Student: The target is a bacterial protein with an aminotransferase class I/class II large domain: MFDMLASAGDLRDRLKENTRYFREQMTAAGFDIKPGVHPIVPVMIYDAPKAQAMAAALLEEGIYVTGFFYPVVPQGQARIRTQMSAAHTREHLDRAIAAFTKVGRKLGVIGG

The starting minibinder is: GPPSLANRVIIPMPVGGQEVYFFIPAKNVKKHLPLLRRLLKANAKGDEAEAWRVVAELRAQPDVTVEERPIRLDDDQ

Here is the predicted structure of the unmutated complex.
Amino acid sequence: MFDMLASAGDLRDRLKENTRYFREQMTAAGFDIKPGVHPIVPVMIYDAPKAQAMAAALLEEGIYVTGFFYPVVPQGQARIRTQMSAAHTREHLDRAIAAFTKVGRKLGVIGG
Amino acid sequence: GPPSLANRVIIPMPVGGQEVYFFIPAKNVKKHLPLLRRLLKANAKGDEAEAWRVVAELRAQPDVTVEERPIRLDDDQ
């Protein structure tokens, strides 16, 4: 019998898979994603004005992320910090990836 | 990202040396967008005093919970 109630181990496995999927898809879309498996996923922008503009545009798309830039992180290391959750569905992740891709292309963070 | 498991979204914002987390019911996020936009704008300008004023206004909202944590400067995250 397939049990839809989550255990602690099931939530951990969902978090790992969501993280893997997000990291993989964002890299495929052209974003600079540092190697790793951690559910906190920095999306490297390297330019503070662009990171700020991305965060503002993503907020309007219903994607609640923010830009991290100097002095919070070293100068030239600006990024959008994302955090994966076991509760994220594939559909939610796909919506987020699509929003990042649209905004990233518009702002010249990725090619397109 | 998508709404949290408790029907709240978590909106992180760096302000000064802190990572400020706003916990807002998903259904109420639109109500707070003007303040969130002000916060993003203050951060973009480096206007820390204005940013903290906006944090105070958000903290005063009955449906917003605010949590502050120090930011690690060398974090790969």
């Amino acid at each position: 019998m397939f049990d839809m109630l989550a255990s602690a181990g099931d939530l951990r496995d969902r978090l790992k898979e969501n993280t893997r999927y997000f990291r993989e898809q964002m890299t495929a879309a052209g974003f600079d994603i540092k190697p790793g498996v951690h559910p906190i996923v920095p999306v490297m922008i390297y330019d503070a004005p662009k990171a700020q503009a991305m965060a503002a545009a993503l907020l309007e798309e219903g994607i609640y992320v923010t830009g991290f830039f100097y002095p919070v992180v070293p100068q030239g290391q600006a990024r959008i910090r994302t955090q994966m959750s076991a509760a994220h569905t594939r559909e939610h992740l796909d919506r987020a990836i699509a929003a990042f891709t649209k905004v990233g292309r518009k702002l010249g963070v990725i090619g397109g | 990202g998508p709404p949290s498991l408790a029907n709240r979204v978590i909106i992180p914002m760096p302000v000064g040396g802190q990572e400020v987390y706003f916990f807002i019911p998903a259904k109420n996020v639109k109500k707070h967008l003007p303040l969130l936009r002000r916060l993003l704008k203050a951060n973009a300008k480096g206007d820390e005093a204005e940013a903290w004023r906006v944090v105070a206004e958000l903290r005063a909202q009955p449906d917003v919970t605010v949590e502050e944590r120090p930011i690690r400067l060398d974090d790969d995250q």

Where do they meet?

Tutor: The target offers helical residues from Q52 to E60, a largely hydrophobic stretch from Y64 to V73, and a patch including H38, I40, R79 and R81. The binder covers these mainly with its first helix, first strand and tail loop, respectively. Every structure and effect on binding here is computed, not measured. Each round alters the baseline, the best binder so far.

Student: What happens with I11->V and G16->I? Strand residue I11 rests on target Y64, and loop residue G16 grazes target V72.

Tutor: The pair is predicted to be deleterious, and no reliable pose emerges. Valine may cover the tyrosine less well, or the loop may need glycine's flexibility.

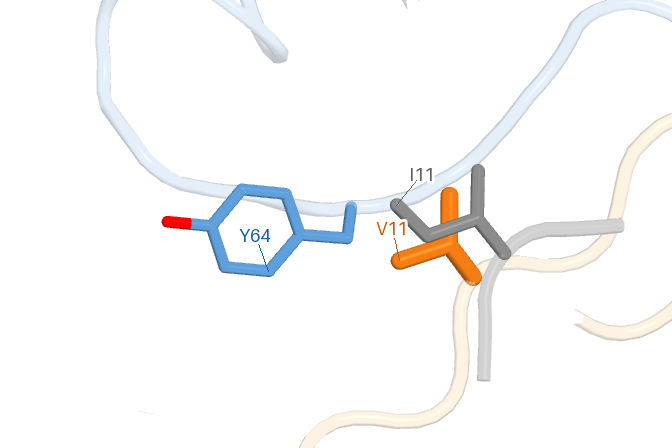
I11->V beside target Y64, with the old side chain gray, the new one orange and target residues blue. Here and below, any dashes link polar atoms that lie close in one sampled model; the text goes by what most predictions agree on, which may be fewer bonds.

Student: And I11->F, E19->G and A44->Q? I11 meets target Y64, E19 touches target F68 and pairs with R81, and helix residue A44 meets target Q52.

Tutor: The prediction is strongly deleterious, with the pose uncertain. Crowding at Y64 or a strand loosened by glycine could contribute, but the changes cannot be separated.

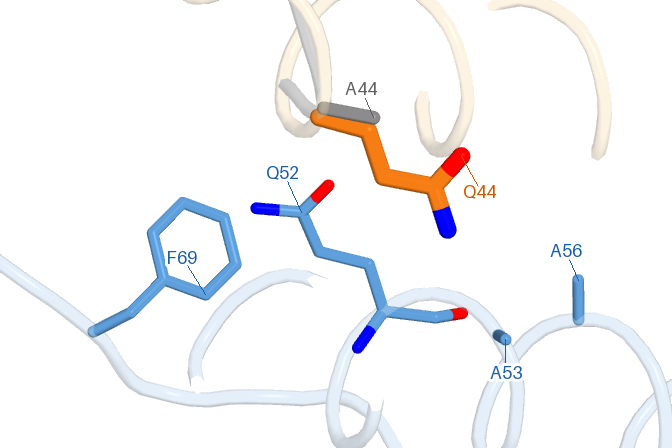
A44->Q, laid onto the earlier pose, near target Q52, A53, A56 and F69.

Student: What about N43->Q and Q77->E? Helix residue N43 brushes target F69, while terminal Q77 hydrogen-bonds to target H38 and lies against I40.

Tutor: This round is predicted to be strongly beneficial, and both changes enter the baseline. Q43 only skims target T66 and F69, E77 skims target R79, and binder L36 now meets target L59. A negative charge may suit the arginine-bearing patch, though such light contacts hardly explain the gain.

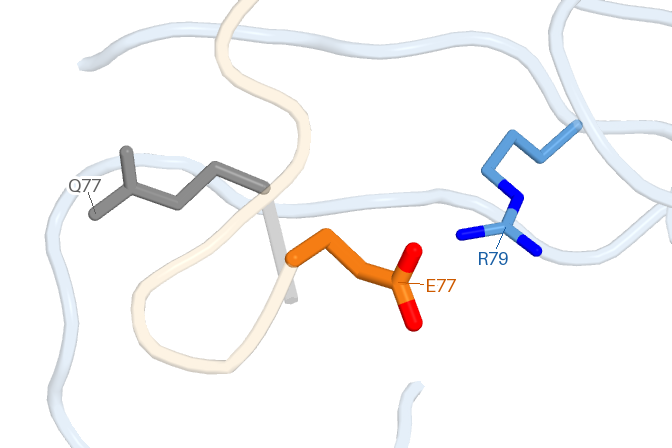
Q77->E near target R79, with the old binder laid onto the new pose.

Student: Suppose we make A44->T, where alanine sits against target Q52?

Tutor: That is predicted to be strongly deleterious. Threonine still touches Q52, but binder L36 loses target L59. Its branching next to the backbone suits helices poorly and may shift this one.

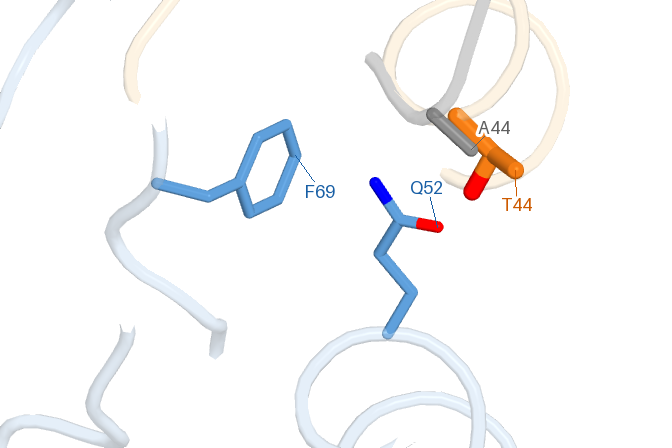
A44->T beside target Q52 and F69.

Student: How about A44->Q, L73->E and D74->E? A44 meets target Q52; in the tail, L73 lies on target F68 and V73, and D74 grazes target I40 and P42.

Tutor: Together they are predicted to be strongly deleterious. Q44 hydrogen-bonds to the target's Q52 backbone, and E74 forms salt bridges with target R79 and R81. However, E73 has no stable partner, binder L36 and L40 lose target L59, and binder I71 loses target V72. The polar gains apparently cannot repay the hydrophobic losses.

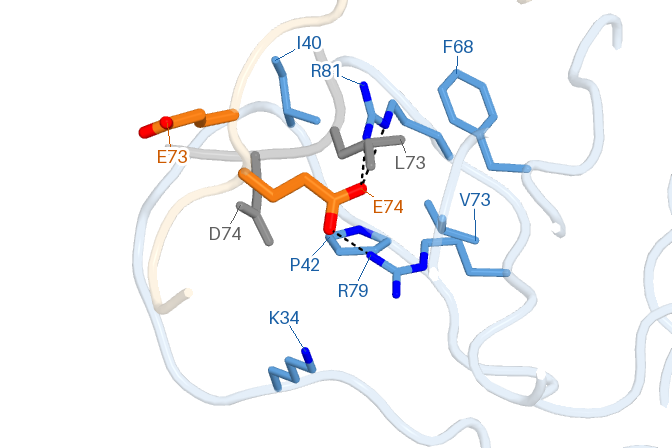
D74->E and L73->E among target P42, F68, V73, R79 and R81.

Student: What of I10->V and L36->I? Strand residue I10 brushes target Y64, and helix residue L36 rests on target L59.

Tutor: The predicted effect is deleterious. Both contacts persist and binder Y21 gains a hydrogen bond to target R81, but binder L40 loses target A56. Isoleucine may seat the helix differently, though neither change is tested alone.

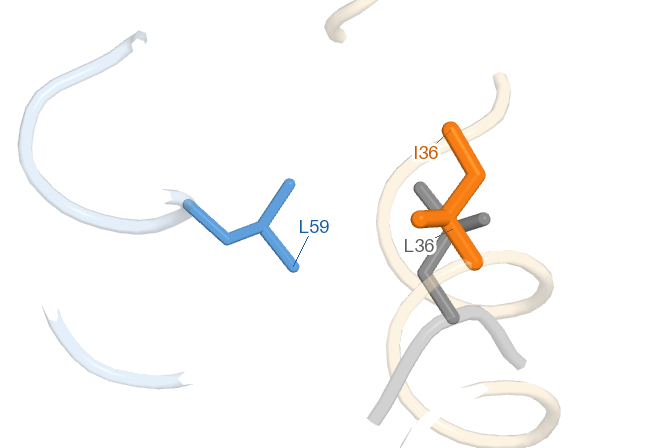
L36->I beside target L59.

Student: And M13->L, where the strand's methionine just reaches target T66?

Tutor: It is predicted to be deleterious. Leucine sits more firmly on T66, but binder P14 trades that residue for target V72, and binder L40 loses target A56. One closer contact may come at its neighbours' expense.

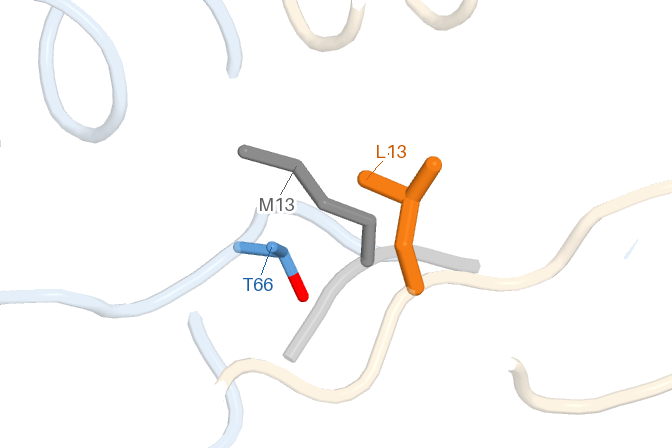
M13->L beside target T66.

Student: What do P3->L, R72->N and D75->Y do? P3 has no lasting contact, R72 makes a backbone hydrogen bond with target R81, and D75 hydrogen-bonds to target H38.

Tutor: They are predicted to be neutral, so the baseline stays. L3 remains free, N72 keeps the backbone bond, and Y75 lies against target H38 and I40. The added packing may merely offset the lost hydrogen bond.

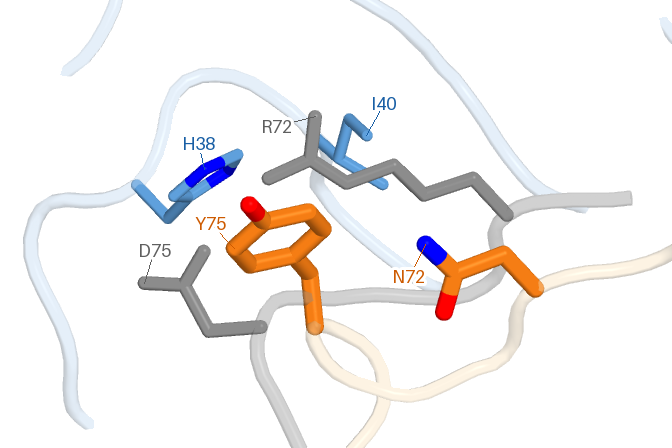
D75->Y and R72->N, with target H38 and I40.

Student: And D74->E alone, where aspartate lightly touches target I40 and P42?

Tutor: The prediction is deleterious. E74 finds no steady partner, and binder L40 loses target A56, despite some gains elsewhere. The salt bridges this glutamate makes in the earlier combination seem to depend on context.

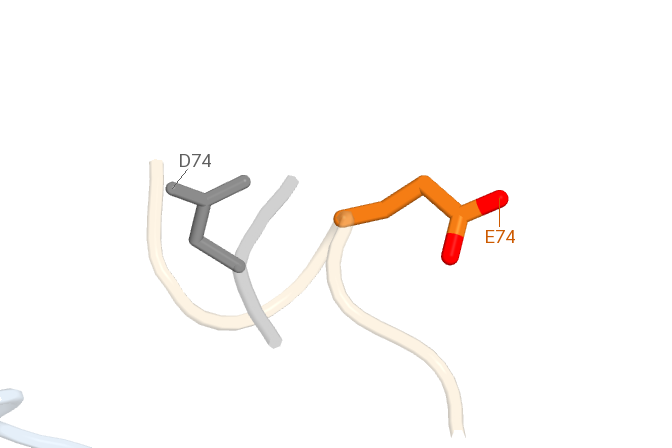
D74->E, with the old binder laid onto the new pose and no target residue close enough to draw.

Student: What about V9->A, L73->M and E77->R? Strand residue V9 rests on target Y64, L73 on target F68 and V73, and E77 skims target R79.

Tutor: This set is predicted to be deleterious. A9 keeps Y64, but M73 only grazes target V72, R77 only grazes target K34, and binder L40 loses target L59. Losing leucine's fit at 73 is one plausible cost, and positive charge near a basic patch another.

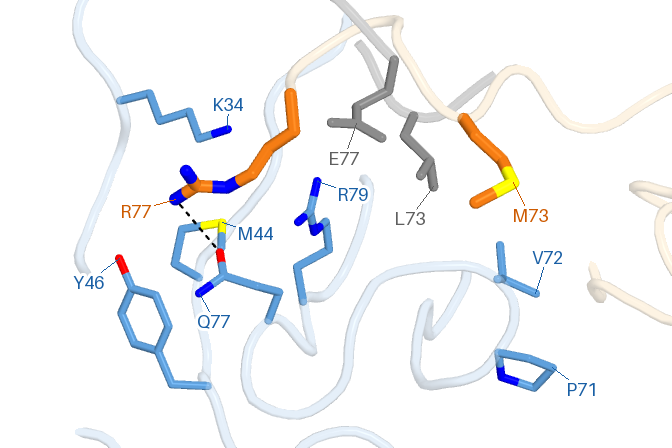
L73->M and E77->R near target K34, V72 and R79, with the old binder laid onto the new pose.

Student: How does A44->Q fare by itself, replacing the alanine against target Q52?

Tutor: It is predicted to be deleterious. Glutamine adds a hydrogen bond to the Q52 backbone, yet binder L36 loses target L59, as with threonine. The helix's overall seating probably matters more than that bond.

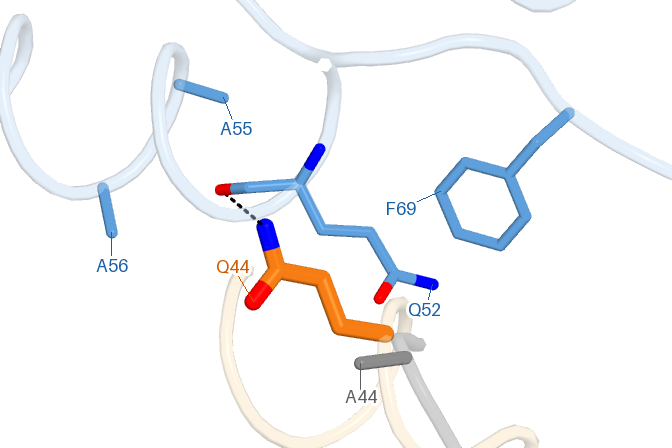
A44->Q among target Q52, A55, A56 and F69.

Student: And P14->V? This strand proline contacts target T66 and F68.

Tutor: The change is predicted to be beneficial and joins the baseline. V14 keeps F68, while binder P12 gains target V65 and T66. Valine favors extended backbones, which may let the strand settle along the target.

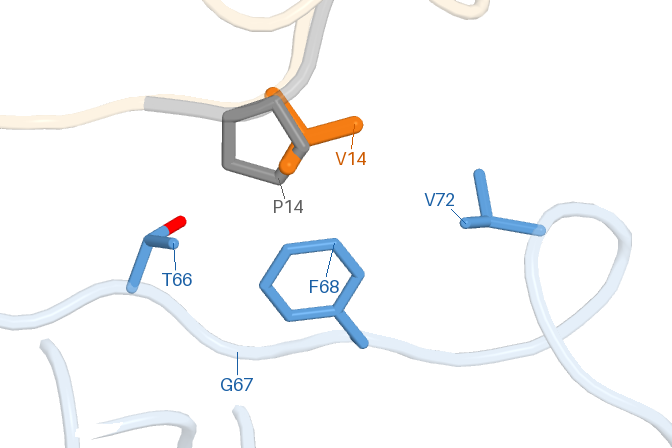
P14->V beside target T66, G67, F68 and V72.

Student: What follows from Y21->N, R37->N and I71->R? Y21 brushes target R81, helix residue R37 pairs with target E60, and I71 lies on target V72.

Tutor: A strongly deleterious effect is predicted, with no dependable pose. Removing a salt bridge and putting charge at a hydrophobic contact could both hurt, but their shares are unknown.

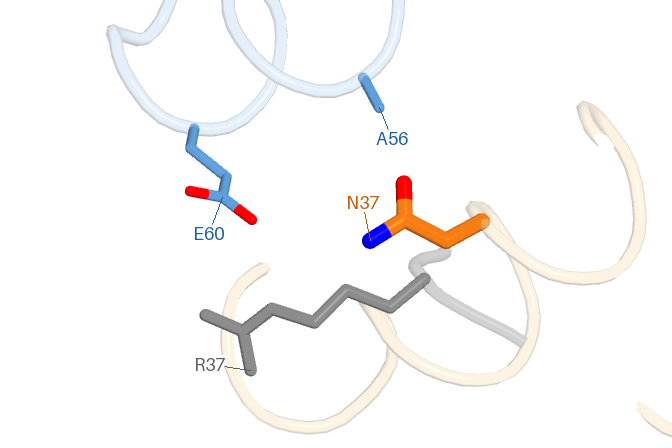
R37->N near target A56 and E60.

Student: And P12->F, where proline lies across target Y64, V65 and T66?

Tutor: That is predicted to be strongly deleterious, and the binder cannot be placed reliably. Proline's compact ring and restricted backbone may be what fits here.

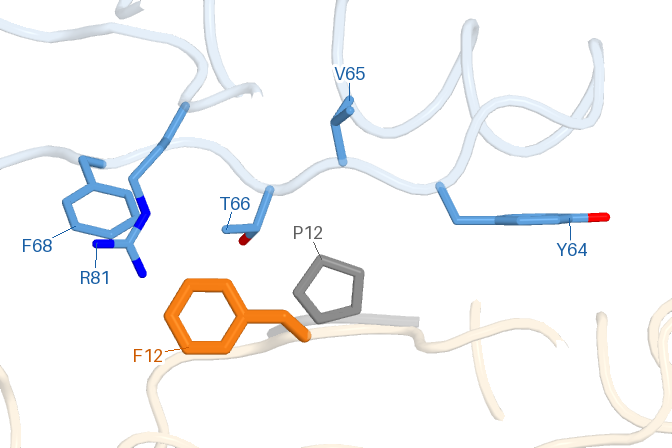
P12->F among target Y64, V65, T66, F68 and R81.

Student: What about E19->S, L36->F and A44->F? E19 pairs with target R81, L36 rests on target L59, and A44 now just grazes target Q52.

Tutor: The combination is predicted to be neutral and is not kept. F44 spreads over target A48, P49, Q52 and F69, but S19 loses the salt bridge and F36 hardly reaches L59. Gains and losses may cancel, so size alone is unlikely to explain the earlier results at 44.

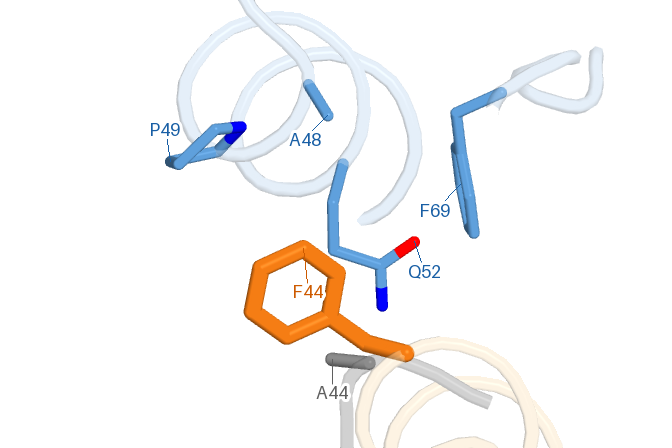
A44->F among target A48, P49, Q52 and F69.

Student: How does P12->M fare, replacing that proline on target Y64, V65 and T66?

Tutor: Methionine is predicted to be strongly deleterious. It reaches target T66 and F68 but gives up Y64 and V65. Neither a flexible nor an aromatic side chain substitutes, suggesting that proline's shape matters beyond hydrophobicity.

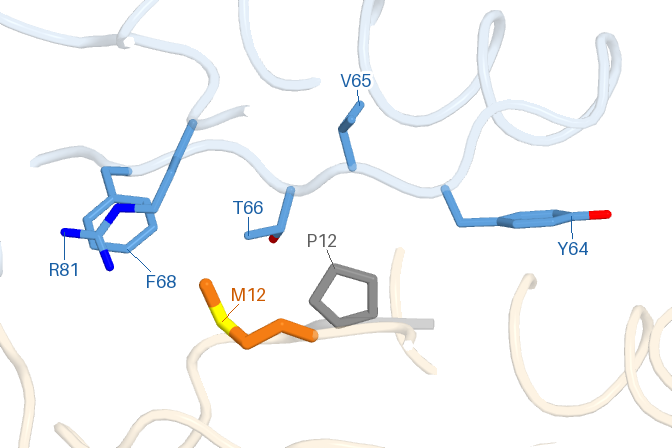
P12->M among target Y64, V65, T66, F68 and R81.

Student: What do P3->L, R72->N and D75->Y do on the present baseline? Here P3 and D75 lack stable contacts, and R72 only brushes target R81.

Tutor: They are predicted to be beneficial, and all are kept. L3 stays free, N72 makes a backbone hydrogen bond with R81, and Y75 covers target H38 and I40. Binder D76 and E77 also gain target P42 and K34, respectively. Only P14->V distinguishes this from the earlier attempt; perhaps the tail gains more now because D75 has no hydrogen bond to surrender.

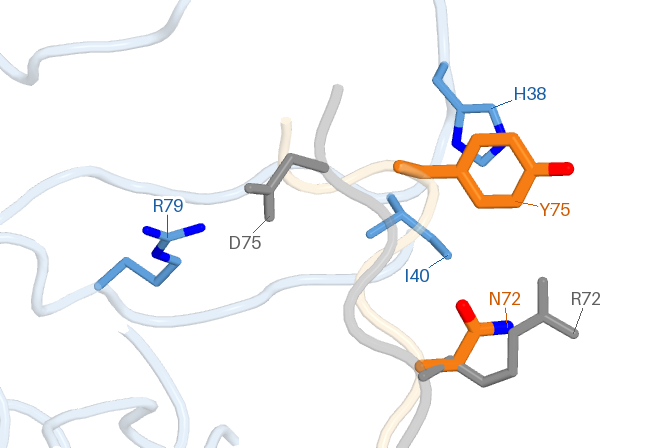
D75->Y and R72->N, with target H38, I40 and R79.

Student: And I71->V with L73->V? I71 lies on target F68 and V72, and L73 on target F68 and V73.

Tutor: The prediction is neutral, leaving the baseline unchanged. Both valines keep F68, and although the contact with target V73 goes, binder V14 gains target V72. Smaller branched hydrophobic side chains seem adequate here.

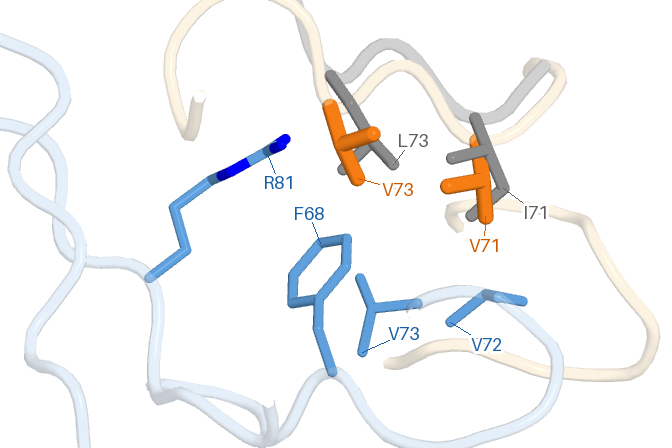
L73->V and I71->V beside target F68, V72, V73 and R81.

Student: Which design comes out best overall?

Tutor: The one carrying P3->L, P14->V, N43->Q, R72->N, D75->Y and Q77->E, predicted to be far better than the start, with a confidently modelled interface: GPLSLANRVIIPMVVGGQEVYFFIPAKNVKKHLPLLRRLLKAQAKGDEAEAWRVVAELRAQPDVTVEERPINLDYDE

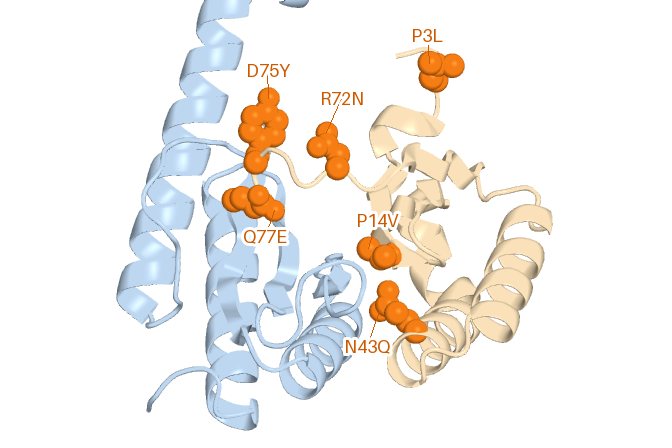
The final complex, with the target pale blue, the binder pale orange and side chains that differ from the start as orange spheres.

Student: So what does this target want from a binder?

Tutor: The predictions favor compact hydrophobic side chains along target Y64 to F68: binder V9, I11, V14 and especially P12. On the helix, they favor L33, L36 and L40 around target L59, with R37 opposite target E60. In the tail, they favor branched hydrophobic residues at 71 and 73 over target F68. The best design also sets Y75 on target H38 and I40, and acidic E19 and D76 by the target's arginines, though their separate contributions are untested.

They disfavor replacing binder P12 with larger residues, placing threonine or glutamine at 44, lengthening D74, and gaining polar contacts at the cost of hydrophobic packing.